# Tuning a minibinder against TsaE, one side chain at a time

A phenylalanine on a surface loop marked the site on the bacterial tRNA threonylcarbamoyladenosine biosynthesis protein TsaE where a 92-residue minibinder was modelled. Every structure and outcome described here was computed rather than measured, so each statement about binding is a prediction drawn from a modelled interface.

Target sequence: MHGVFSTNSEEDTARLAARFASALAPGAIVLLTGDLGAGKTVFVRGMAAGIGVDPDEVSSPTFTLIQEYRGRSTLFHVDLYRIEGGEVDDLGLEELTTAGGIAAIEWAEKLPRPLPGAISVTILDQGDDRRKIEIEKGPRVRPTPTGSSALPW

Starting binder: SRVERLFLRLSENFQEELRMMGYHRAADGVRRVARYVAENPGIDPARMLRDASAKFREVAEMIPQRLKANVNMLMRVLRKALAKRAEEMRRQ

The binder's helix 1 ran from the target's Glu87 and Asp90 to that phenylalanine, Phe63. Its helix 4 crossed a target strand containing Ile66 and Glu68 and reached Leu91 and Glu95. Each step tested a mutation on the working design, the best variant so far, and the mutation was carried forward only if predicted affinity rose.

## Step 1: Isoleucine in place of Glu16

With isoleucine in place of Glu16 on helix 1, predicted affinity rose. Both side chains lay against the target's Phe63, but a branched hydrocarbon probably suited the aromatic ring better than a carboxylate, which is costly to shield from water. The binder's Asn13 also came to rest on the ring, while its Glu17 lost a hydrogen bond to target Thr64. Ile16 joined the working design.

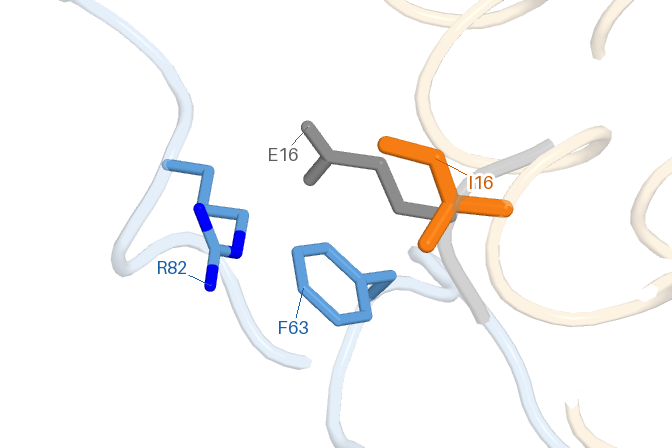
Isoleucine (orange) in place of Glu16 (gray), with the target's Phe63 and Arg82 in blue. Here and below, any dashes link polar atoms that lie close in one sampled model; the description keeps to bonds found in a majority of the models.

## Step 2: Glutamine in place of Met21

Glutamine in place of Met21 left predicted affinity about the same. Neither residue kept up any contact with the target from this part of helix 1, so the more polar side chain apparently had nothing to gain or disturb there. Met21 stayed.

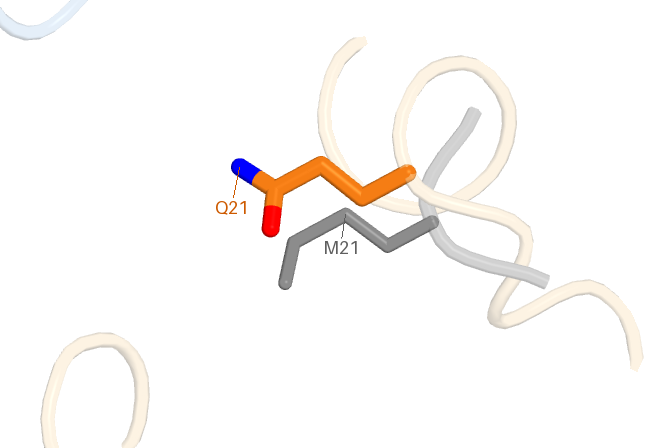
Glutamine in place of Met21, with no target residue near enough to be drawn.

## Step 3: Leucine in place of Ala81

Predicted affinity held steady with leucine in place of Ala81 on helix 4. Neither side chain engaged the target consistently. Contacts shifted elsewhere: the binder's Leu10 reached target Leu65, for example, while its Val77 left target Leu91. These shifts brought no net benefit, and alanine remained.

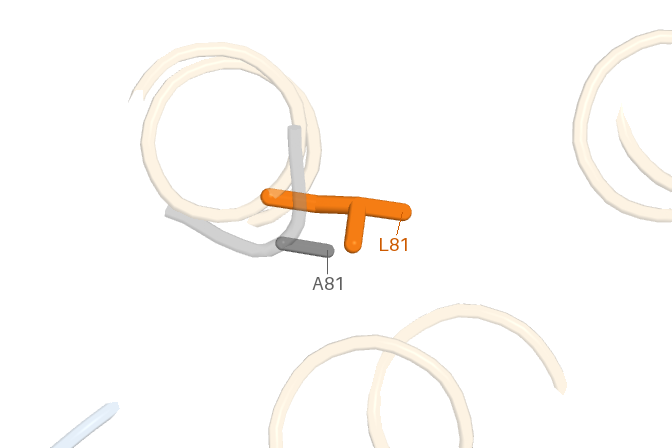
Leucine in place of Ala81, with no target residue close enough to show.

## Step 4: Leucine in place of Met73

Leucine in place of Met73 made little difference to predicted affinity. From the middle of the binding face of helix 4, both residues nestled against the target's Leu65, Ile66 and Leu91. This nonpolar patch seemed to accept a branched side chain as readily as a flexible one, and Met73 was retained.

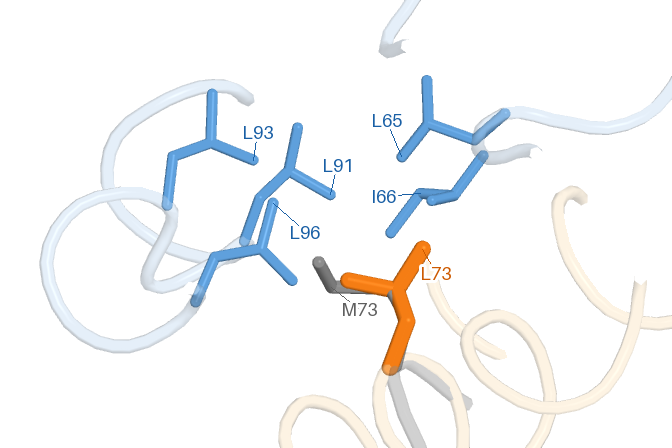
Leucine in place of Met73, among the target's Leu65, Ile66, Leu91, Leu93 and Leu96.

## Step 5: Glutamine in place of Glu17

With glutamine in place of Glu17 on helix 1, predicted affinity was essentially unchanged. The amide preserved a hydrogen bond to the backbone of target Phe63 and contact with Thr64, and added a hydrogen bond to target Thr62. Surface hydrogen bonds compete with water, which may explain why the addition earned nothing. Glu17 stayed.

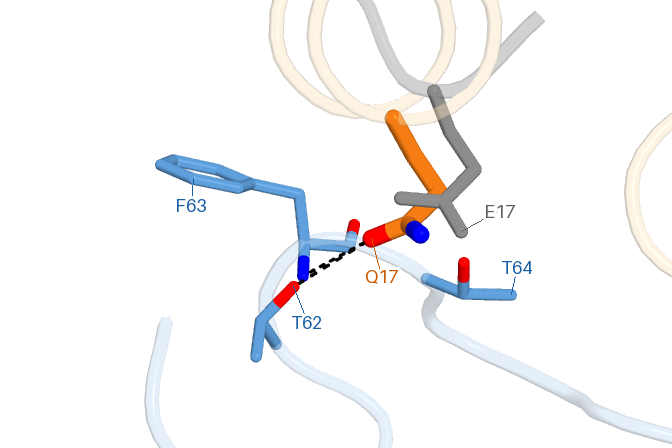
Glutamine in place of Glu17, beside the target's Thr62, Phe63 and Thr64.

## Step 6: Asparagine in place of Val77

Asparagine in place of Val77 on helix 4 made predicted affinity fall sharply. Valine had rested against the target's Leu91, whereas asparagine only grazed Leu91 and Asp90. The binder's Lys80 also lost contacts with target Asp89 and Asp90, and its Asn13 left target Phe63. A polar amide was probably a poor partner for leucine and may have loosened the wider fit. Valine was kept.

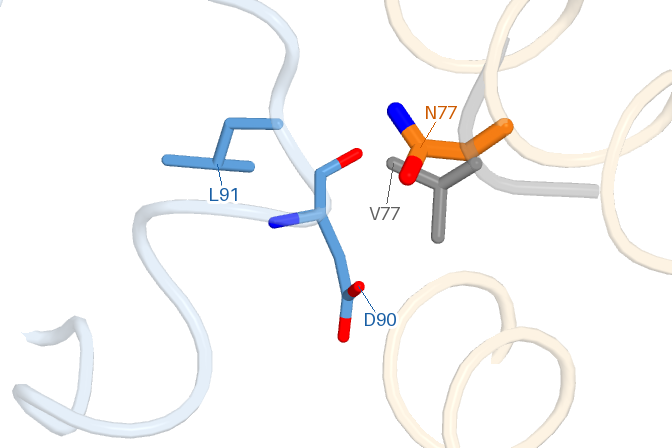
Asparagine in place of Val77, facing the target's Asp90 and Leu91.

## Step 7: Arginine in place of Leu6

With arginine in place of Leu6 on helix 1, predicted affinity fell steeply. Leucine had leaned on the target's Glu87. Arginine kept that contact and added a salt bridge to Asp90 and a hydrogen bond to the Gly86 backbone, but farther away the binder's Ala69 and Asn70 lost contacts with target Glu68 and Leu65, respectively. Accommodating a long, charged side chain may have cost more than the new bonds repaid, and Leu6 remained.

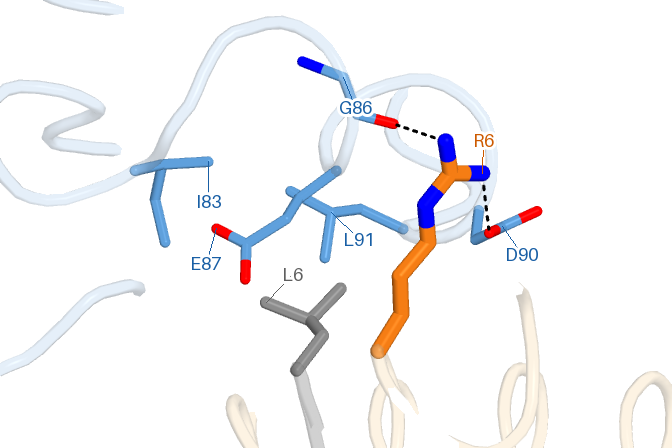
Arginine in place of Leu6, near the target's Ile83, Gly86, Glu87, Asp90 and Leu91.

## Step 8: Valine in place of Arg76

Valine in place of Arg76 on helix 4 hardly moved predicted affinity. Arginine had touched the target's Gly92 and formed a salt bridge with Glu95, both of which valine merely brushed. The binder's Met73 also lost contact with target Leu91. The salt bridge thus appeared dispensable, although with nothing gained Arg76 stayed.

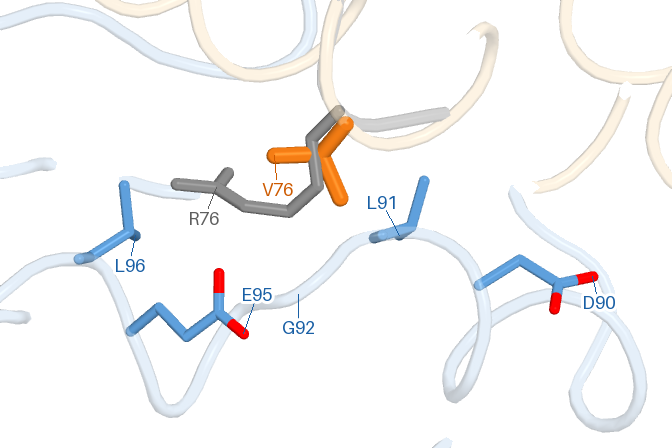
Valine in place of Arg76, with the target's Leu91, Gly92, Glu95 and their neighbours.

## Step 9: Alanine in place of Lys80

Predicted affinity stayed level with alanine in place of Lys80 on helix 4. Lysine had hydrogen-bonded to the target backbone at Asp89 and Asp90. Alanine made no lasting contact, and the binder's Val77 slipped off target Leu91. The lysine's bonds were perhaps worth little more than bonds to water. The mutation was set aside.

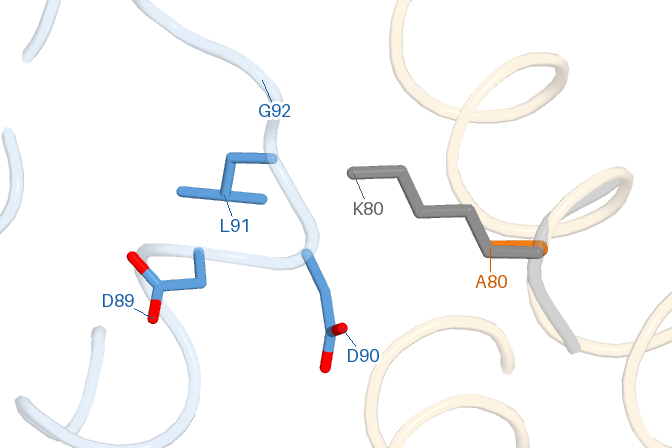
Alanine in place of Lys80, opposite the target's Asp89, Asp90, Leu91 and Gly92.

## Step 10: Proline in place of Arg66

Proline in place of Arg66 on helix 4 produced no clear change in predicted affinity. Contact with target Gln67 disappeared, as did that between the binder's Met73 and target Ile66. However, proline still met target Tyr69 and preserved the main-chain hydrogen bond with Glu68: it has no amide hydrogen to donate, but its carbonyl can accept one. Arg66 was retained.

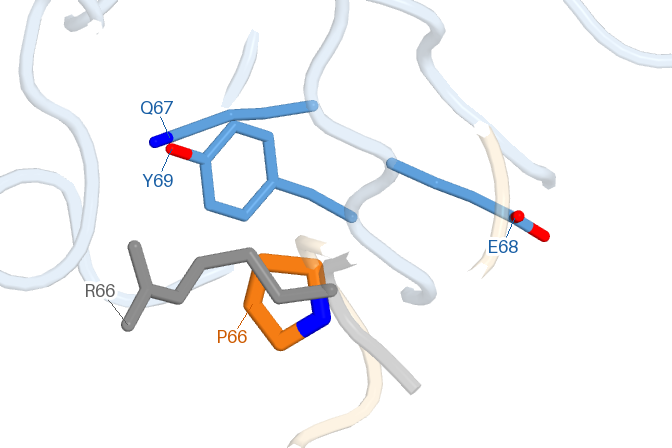
Proline in place of Arg66, alongside the target's Gln67, Glu68 and Tyr69.

## Step 11: Arginine in place of Lys80

With arginine in place of Lys80, predicted affinity neither rose nor fell appreciably. Arginine maintained the hydrogen bonds to the backbone of target Asp89 and Asp90 and added a salt bridge to Glu95. Together with the alanine variant, this suggested that polar contacts from this position counted for little. Lysine stayed.

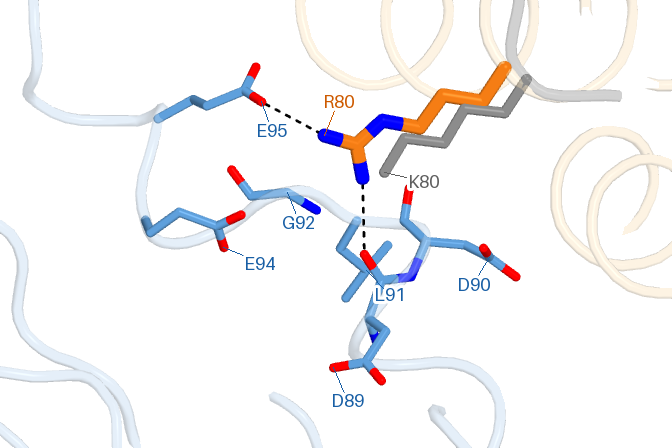
Arginine in place of Lys80, with target residues including Asp89, Asp90 and Glu95.

## Step 12: Serine in place of Asn13

Serine in place of Asn13 on helix 1 caused predicted affinity to fall. Asparagine had sat against the target's Phe63, which the shorter serine scarcely reached, so poorer coverage of the ring was a plausible cause. The binder's Arg76 also traded its salt bridge with target Glu95 for a hydrogen bond to the Leu91 backbone. Asn13 was kept.

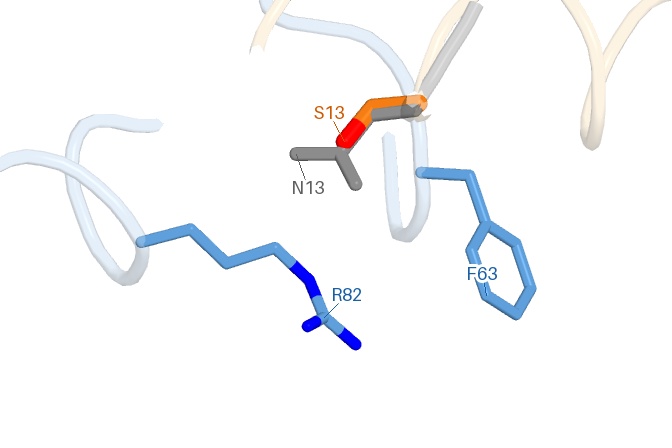
Serine in place of Asn13, near the target's Phe63 and Arg82.

## Step 13: Leucine in place of Arg9

Leucine in place of Arg9 on helix 1 gave much the same predicted affinity. Arginine's salt bridge with target Glu87 and hydrogen bond to the Arg82 backbone gave way to glancing contacts. Elsewhere, the binder's Leu6 reached target Asp90, while its Ala69 and Lys80 lost contacts. Here too a charge pair seemed expendable, but Arg9 remained.

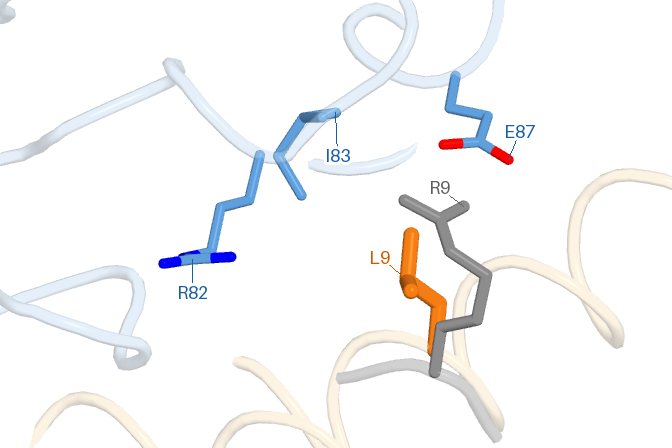
Leucine in place of Arg9, facing the target's Arg82, Ile83 and Glu87.

## Step 14: Methionine in place of Asn70

With methionine in place of Asn70 on helix 4 came a rise in predicted affinity. Asparagine had hydrogen-bonded to the backbone of target Leu65 and Ile66 and touched the latter, whereas methionine settled against both residues. The binder's Leu10 also gained contact with Leu65, although its Met73 left that residue and its Glu17 and Met20 lost contacts with target Phe63. Better nonpolar packing probably outweighed these losses, and Met70 joined Ile16 in the working design.

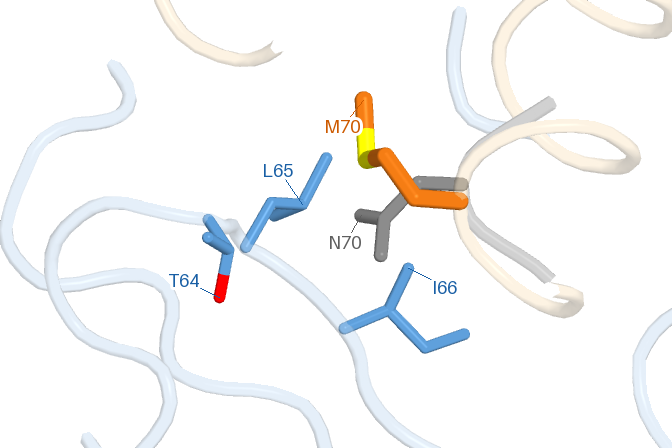
Methionine in place of Asn70, beside the target's Thr64, Leu65 and Ile66.

## Step 15: Tyrosine in place of Ile16

Tyrosine in place of Ile16 roughly matched the predicted affinity of the updated working design. Both residues lay against target Phe63. Considered alongside the original glutamate, they suggested that this position favored an uncharged side chain with ample nonpolar surface, aromatic or not. Isoleucine stayed.

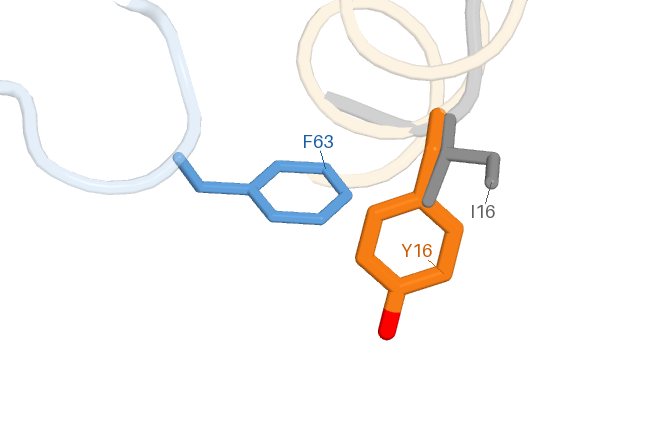
Tyrosine in place of Ile16, next to the target's Phe63.

## Step 16: Lysine in place of Leu10

Lysine in place of Leu10 on helix 1 brought a large fall in predicted affinity. Leucine had touched the target's Leu65; lysine met Ile83 instead, and the binder's Arg2 lost its hydrogen bond to the backbone of target Gly86. The likely penalty was a charge placed among nonpolar residues with no partner to offset it. Leu10 was retained.

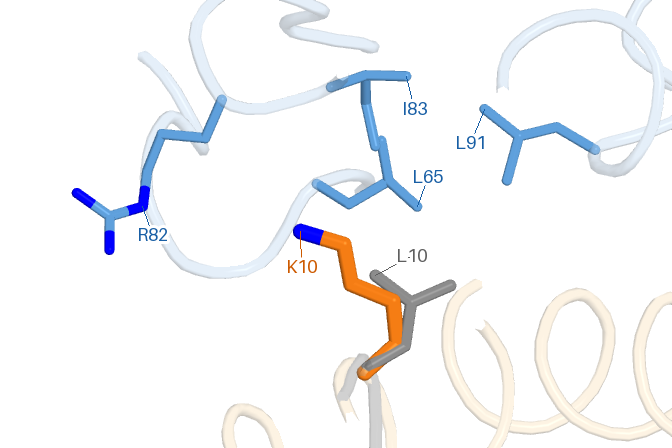
Lysine in place of Leu10, among the target's Leu65, Arg82, Ile83 and Leu91.

## Step 17: Threonine in place of Arg66

Threonine in place of Arg66 left predicted affinity about where it was. Like arginine and proline, threonine contacted target Tyr69 and shared a main-chain hydrogen bond with Glu68. That such different residues behaved alike suggested that backbone placement mattered more than the side chain. Arg66 stayed.

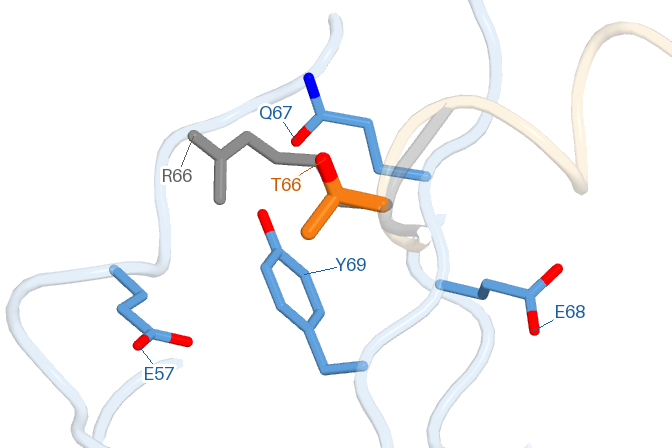
Threonine in place of Arg66, with the target's Glu57, Gln67, Glu68 and Tyr69.

## The resulting design

The best design of the series carried isoleucine in place of Glu16 and methionine in place of Asn70. Its predicted affinity was far above that of the starting binder, and its interface was modelled with confidence.

Final binder: SRVERLFLRLSENFQIELRMMGYHRAADGVRRVARYVAENPGIDPARMLRDASAKFREVAEMIPQRLKAMVNMLMRVLRKALAKRAEEMRRQ

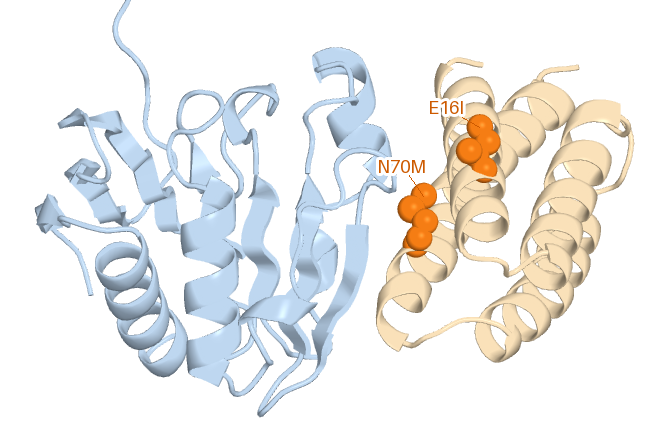
The whole final complex, with the target in pale blue, the binder in pale orange and the binder's Ile16 and Met70 side chains as orange spheres.

## What TsaE wants from a binder

The predictions favored nonpolar coverage of the target's Phe63, Leu65, Ile66 and Leu91. Beside Phe63, that meant isoleucine or tyrosine at binder position 16, supported by asparagine rather than the shorter serine at 13. Across the aliphatic patch, it meant leucine at binder position 10, methionine at 70, methionine or leucine at 73, and valine at 77. Leucine was also preferred to arginine at 6, despite the acidic target residues nearby.

Binder position 66 held the target strand through its backbone and tolerated varied side chains. The mutations tried at 9, 17, 76 and 80 added or removed polar contacts with little predicted effect, and those at 21 and 81 lay outside the interface.

The changes to avoid, according to the predictions, were chiefly a positive charge at 6 or 10 and a polar amide at 77. Hydrogen bonds and salt bridges were a poor guide to predicted affinity here, and the models favored well-fitted, uncharged side chains against the target's nonpolar residues.